Side-chain replacements in a minibinder against a bacterial SDR oxidoreductase

The binder covers an exposed β-strand edge, and the largely nonpolar helices and loops around it, on a bacterial SDR family NAD(P)-dependent oxidoreductase. The target sequence may be just one domain of the enzyme. All structures and binding outcomes here are computed predictions, and none comes from an experiment.

Target sequence: MACKHAVEGLTKSAALETAAFNIRVNAVAPGPIQIEMLDRITGSESGKAAMLATVPLKRAGMPEEIADAIIFVASEKASFMTGEVLRVNGGRTAA

Starting binder, 63 residues: SHRRVLILIARKKPKNGKPGPIAVVLVIVDEDQEEGLRRIRAEVEALRKKKPEIEYHFFHLFV

The predicted pose of the binder on its target:
Amino acid sequence: MACKHAVEGLTKSAALETAAFNIRVNAVAPGPIQIEMLDRITGSESGKAAMLATVPLKRAGMPEEIADAIIFVASEKASFMTGEVLRVNGGRTAA
Amino acid sequence: SHRRVLILIARKKPKNGKPGPIAVVLVIVDEDQEEGLRRIRAEVEALRKKKPEIEYHFFHLFV
Repeated sequence: MACKHAVEGLTKSAALETAAFNIRVNAVAPGPIQIEMLDRITGSESGKAAMLATVPLKRAGMPEEIADAIIFVASEKASFMTGEVLRVNGGRTAA
Repeated sequence: SHRRVLILIARKKPKNGKPGPIAVVLVIVDEDQEEGLRRIRAEVEALRKKKPEIEYHFFHLFV
């Protein structure tokens, strides 16, 4: 938790320091990410179930879903966003 | 435990001697999701390959 907190602070500080140079700085904080590696049975299944119990959408996010968010935040469609942390985690942090 | 950070820097190539706007995106994951971060980077690279006028730079960091 401390490392995520530090990155969020860095994001805000960098955004403030660089805004005069027309530089936007934002972060994307994913929740659990679905990968092709073993996500099968035995210990990993029980650990996966516990992790997903904290995710309202009841699944891990696909890498493509996170990539779409990154592209949006980097694009001119987000030209007024700076210093923000965009959480893409299936609702895990809404409570 | 340790974290992994992907930094994406996106900018339009300079025109008329003036640099275009720069966007920086930080993506942070726990160490046990480092493979997820690599997959995310690959998807970002695939999505952005259609815009050759924009430079993309990626940096991976331990934190």

In the starting model, the binder's second strand pairs with the target strand, with backbone hydrogen bonds running from binder I22, V24 and L26 to target N22, R24, N26 and V28. Binder A23, V25 and V27, together with I40, V44 and L47 of the binder's helix, cover the target helix spanning P63 to A74. Each variant makes one replacement in the parent, the best design so far, and is compared with it. The parent changes only where stated.

1. V24E is computed to be strongly unfavorable. Like valine, glutamate at this second-strand position hydrogen-bonds through its backbone to target R24 and N26 and lies against target V25. Since the pairing survives, the likely cost is that of placing a charged carboxylate against a nonpolar surface, partly away from water.

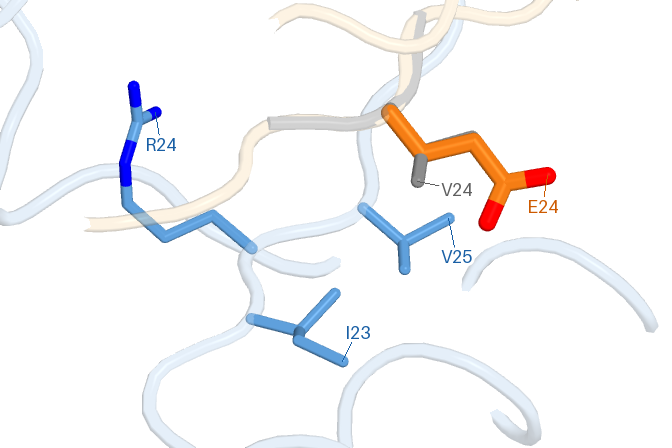
Binder V24E, with the old side chain in gray, the new one in orange, and target I23, R24 and V25 in blue. Dashes in these pictures mark polar contacts in a single prediction; only those that persist from model to model count as bonds in the text.

2. D30E is computed to be neutral. Neither acid makes a lasting contact with the target from this end of the second strand. Binder V25 loses its contact with target I70, at no evident cost.

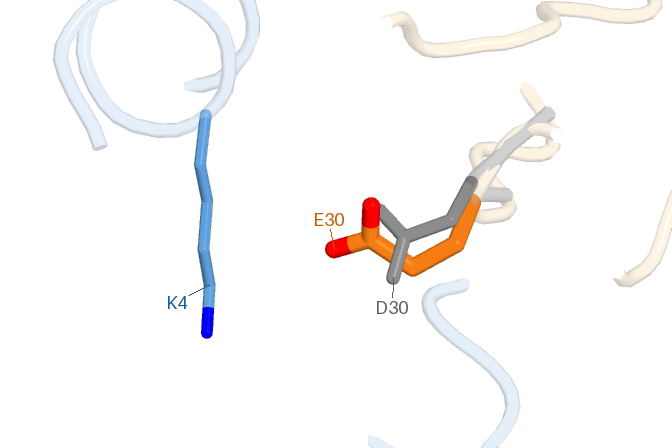
Binder D30E, shown with target K4.

3. For I22Y, the computed effect is negligible. In the loop leading into the second strand, tyrosine still rests on target I23 and keeps the backbone hydrogen bond to target R24, though not the one to N22. The site appears to have room for a ring without rewarding it.

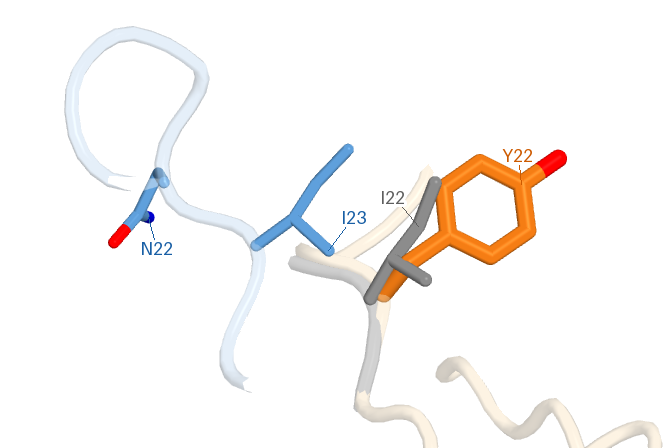
Binder I22Y, with target N22 and I23.

4. E43K is computed to be unfavorable. The glutamate, on the binder's helix, sits against target P63 and E64, close to the negative charge of E64. Lysine touches the same residues and removes that like-charge pairing, which would ordinarily be expected to help. The contacts do not explain the loss.

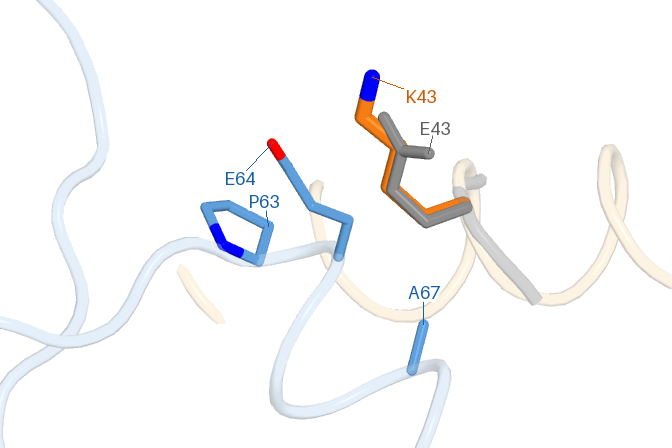
Binder E43K, alongside target P63, E64 and A67.

5. R48E leaves predicted binding about the same. Neither arginine nor glutamate engages the target steadily from this helix position, which probably explains why reversing the charge matters so little.

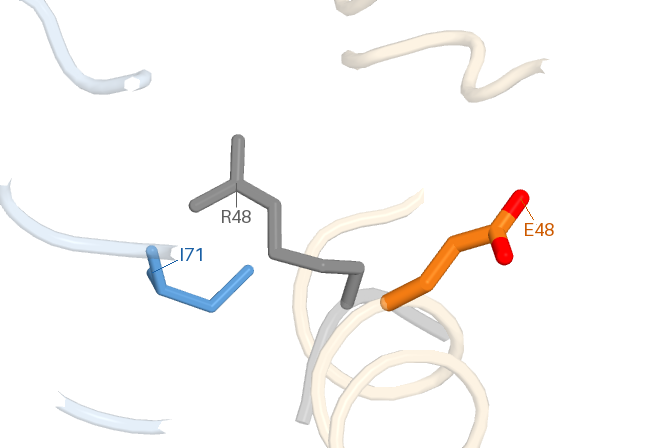
Binder R48E, shown with target I71.

6. V24A comes out neutral in the computation. Alanine preserves the backbone bonds to target R24 and N26 and still reaches target V25. A small nonpolar side chain seems sufficient, suggesting that glutamate's penalty comes from what it introduces more than from the loss of valine.

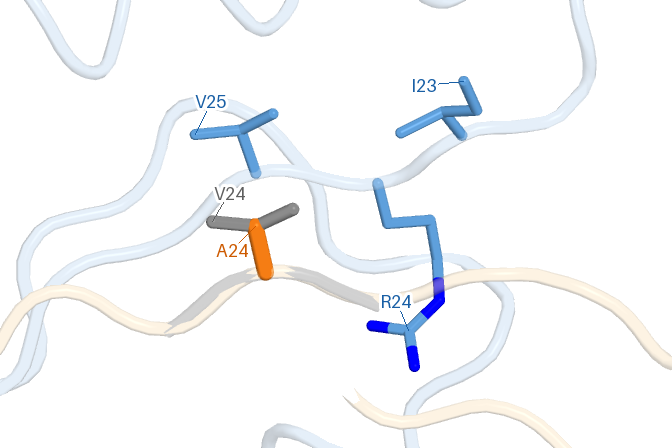
Binder V24A, with target I23, R24 and V25.

7. I22V makes no appreciable computed difference. Valine is one carbon smaller than isoleucine, yet it retains the contact with target I23 and the backbone bonds to target N22 and R24.

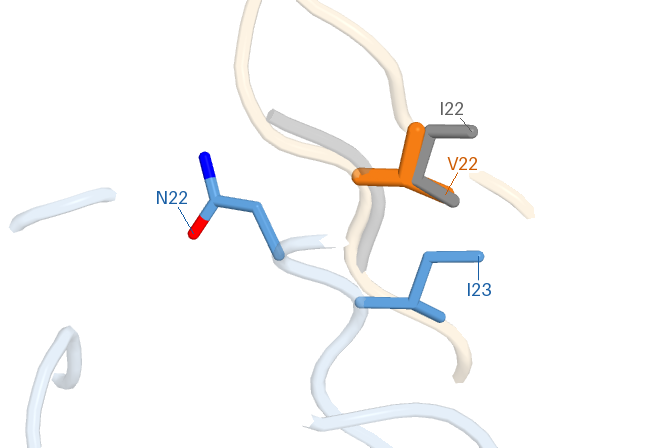
Binder I22V, alongside target N22 and I23.

8. With E35S, predicted binding is essentially unchanged. Glutamate on the binder's helix leans on I35 in a target loop, whereas the shorter serine only grazes it. That contact apparently contributes little.

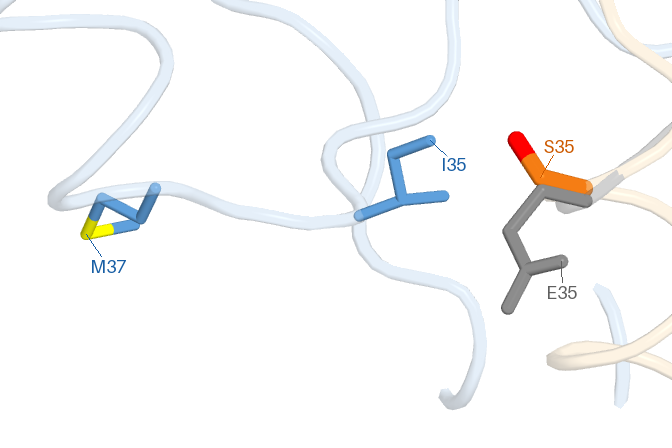
Binder E35S, with target I35 and M37.

9. V24Y is unfavorable in the computation. Tyrosine keeps the strand pairing and the contact with target V25, and also reaches target I23, so more contact is no guarantee of improvement. Taken with the alanine and glutamate variants, this suggests a site suited to small nonpolar side chains, where both bulk and charge are costly.

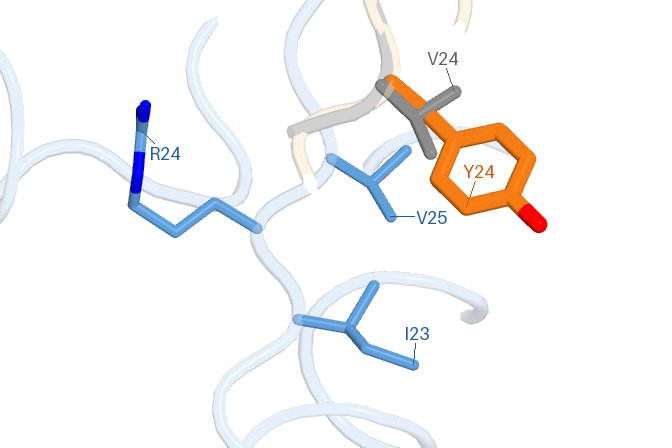
Binder V24Y, shown with target I23, R24 and V25.

10. R3V is computed to be favorable, and this variant becomes the parent. Arginine on the binder's first strand only brushes target M1, C3 and K4, while valine settles against C3 and K4. In addition, binder V5 now meets target V7, and binder D30 forms a salt bridge with target K4. Removing a long, positive side chain near that lysine plausibly lets the binder's sheet fit the target helix more closely.

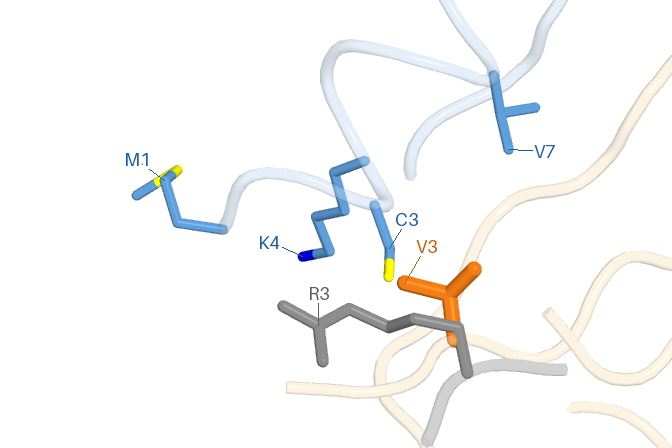
Binder R3V, with target M1, C3, K4 and V7.

11. The computed effect of V25S is unfavorable. Valine on the binder's second strand nestles against target V73 and A74, but serine makes only glancing contact with these and with target N26 and I70. A small hydroxyl-bearing side chain probably leaves this hydrophobic patch poorly filled.

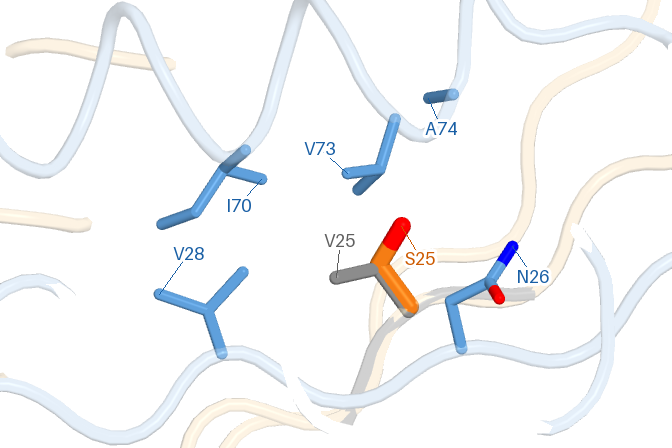
Binder V25S, with target N26, V28, I70, V73 and A74.

12. R39K is computed to be neutral. Lysine keeps the positive charge at this helix position and the contact with target P63. It also reaches target I35, with no evident benefit.

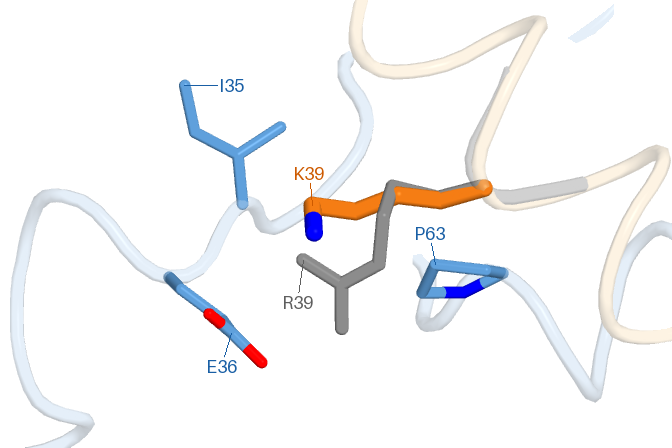
Binder R39K, alongside target I35, E36 and P63.

13. I22L has no clear effect on predicted binding. Leucine, like isoleucine in the current parent, lies on target I23 and hydrogen-bonds to the backbone of target R24. Every side chain tried at this loop position preserves those interactions, which may be why they are interchangeable.

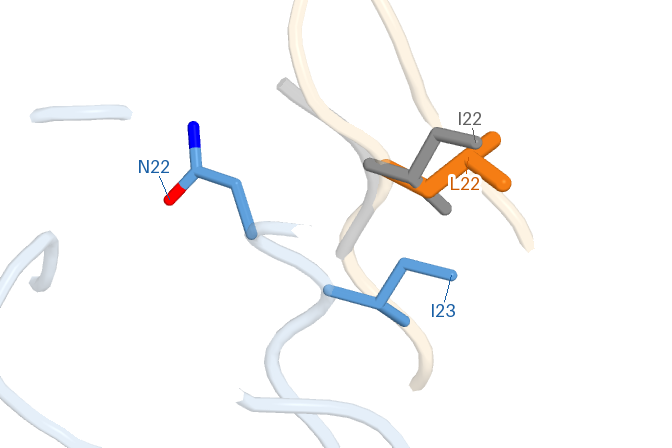
Binder I22L, shown with target N22 and I23.

14. For V63L, the computed outcome is neutral. Valine at the end of the binder's third strand rests on target V7, which leucine only skims. Binder I28 meanwhile gains a contact with target K4, so the changes may offset each other or may both be minor.

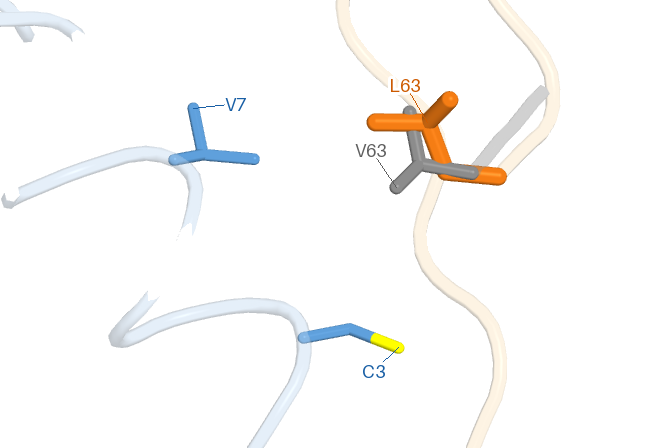
Binder V63L, with target C3 and V7.

15. E43L is computed to be unfavorable. The binder adopts a different pose, with leucine against target I66, A67 and I70 instead of glutamate against P63 and E64. A nonpolar side chain may draw the helix toward that hydrophobic patch, but this would not account for lysine's result. Glutamate outperforms both, for reasons the contacts leave unclear.

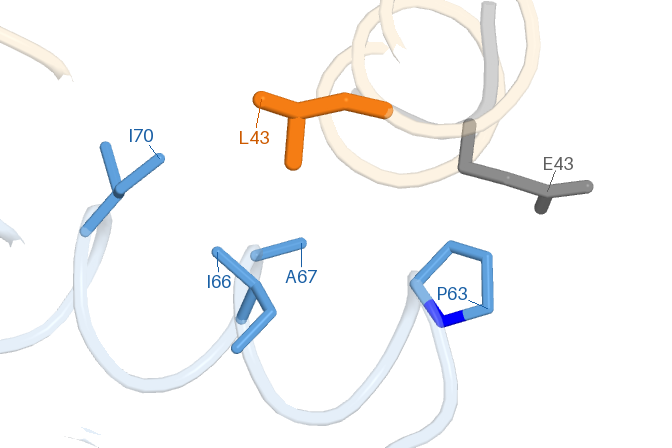
Binder E43L, with the old binder laid onto the new pose and target P63, I66, A67 and I70 drawn.

16. V3A leaves computed binding much as it is. Alanine stays on target C3 but no longer reaches target K4, which binder I28 and D30 now lie against. Since alanine does about as well as valine, the gain from R3V may owe more to removing arginine than to valine's particular shape.

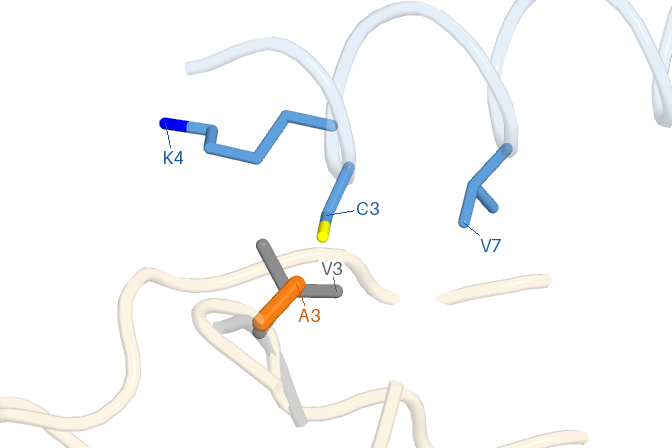
Binder V3A, alongside target C3, K4 and V7.

17. R48L is favorable in the computation and is carried into the parent. Arginine has no persistent target contact here, whereas leucine lies against target I71. Binder Y56 gives up its own contact with I71, and binder V63 gains one with target C3. Leucine probably extends the nonpolar face of the binder's helix in a way that neither arginine nor glutamate can.

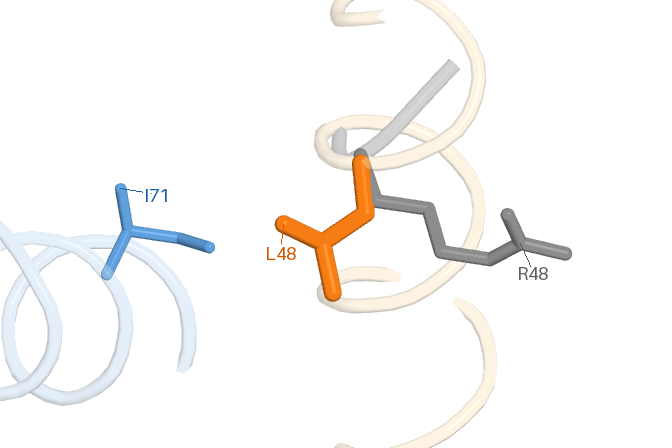
Binder R48L, shown with target I71.

18. K12D is computed to be neutral. Lysine on the first strand forms a salt bridge with target E76, while aspartate has no stable partner. The contact between binder V63 and target C3 also disappears. The bridge seems dispensable, as is common when water competes for the charged groups.

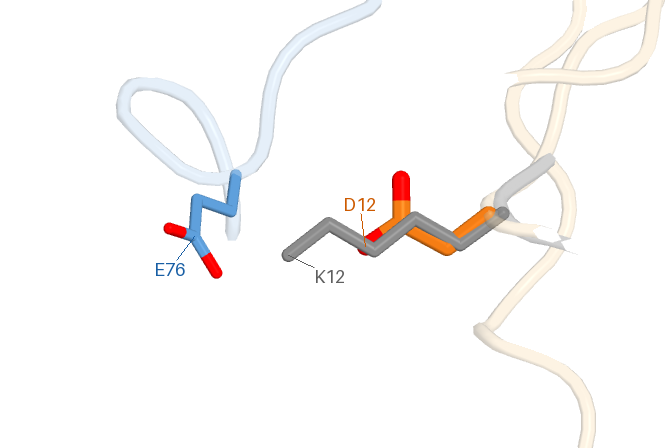
Binder K12D, with target E76.

The best design overall is variant 17, which carries R3V and R48L. Relative to the start, the pair is computed to be strongly favorable, and the interface is predicted with confidence.

Final binder: SHVRVLILIARKKPKNGKPGPIAVVLVIVDEDQEEGLRRIRAEVEALLKKKPEIEYHFFHLFV

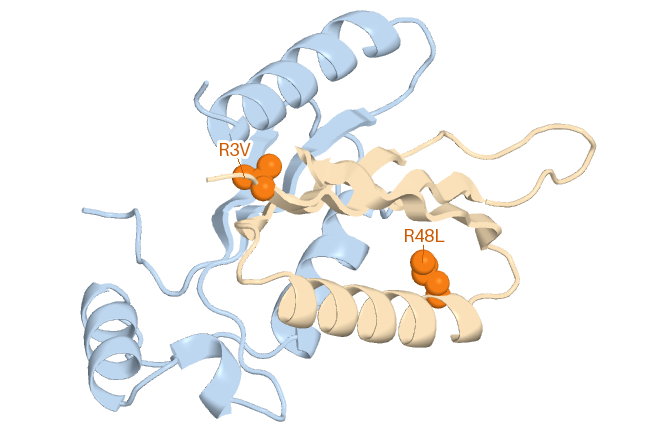
The final complex, with the target in pale blue, the binder in pale orange and the side chains changed by R3V and R48L as orange spheres.

The predictions favor a binder that pairs its backbone with the target strand from R24 to V28 and covers the helices on either side with nonpolar side chains. Along the pairing strand, binder position 24 does best with valine or alanine, and position 25 prefers valine to serine against target I70, V73 and A74. On one side, binder I40, V44, L47 and L48 form a hydrophobic face over the target helix from P63 to I71. Only position 48 of these is varied, and it prefers leucine to either charged residue. On the other side, target C3 and K4 favor a small nonpolar residue at binder position 3, with binder V5 and D30 making contacts nearby.

Binder position 22 accepts several hydrophobic shapes, and positions 12, 30, 35, 39 and 63 each tolerate the one replacement tried. The predictions argue against glutamate or tyrosine at binder position 24, serine at 25 and arginine at 3. They also favor keeping binder E43 over lysine or leucine, despite its closeness to target E64.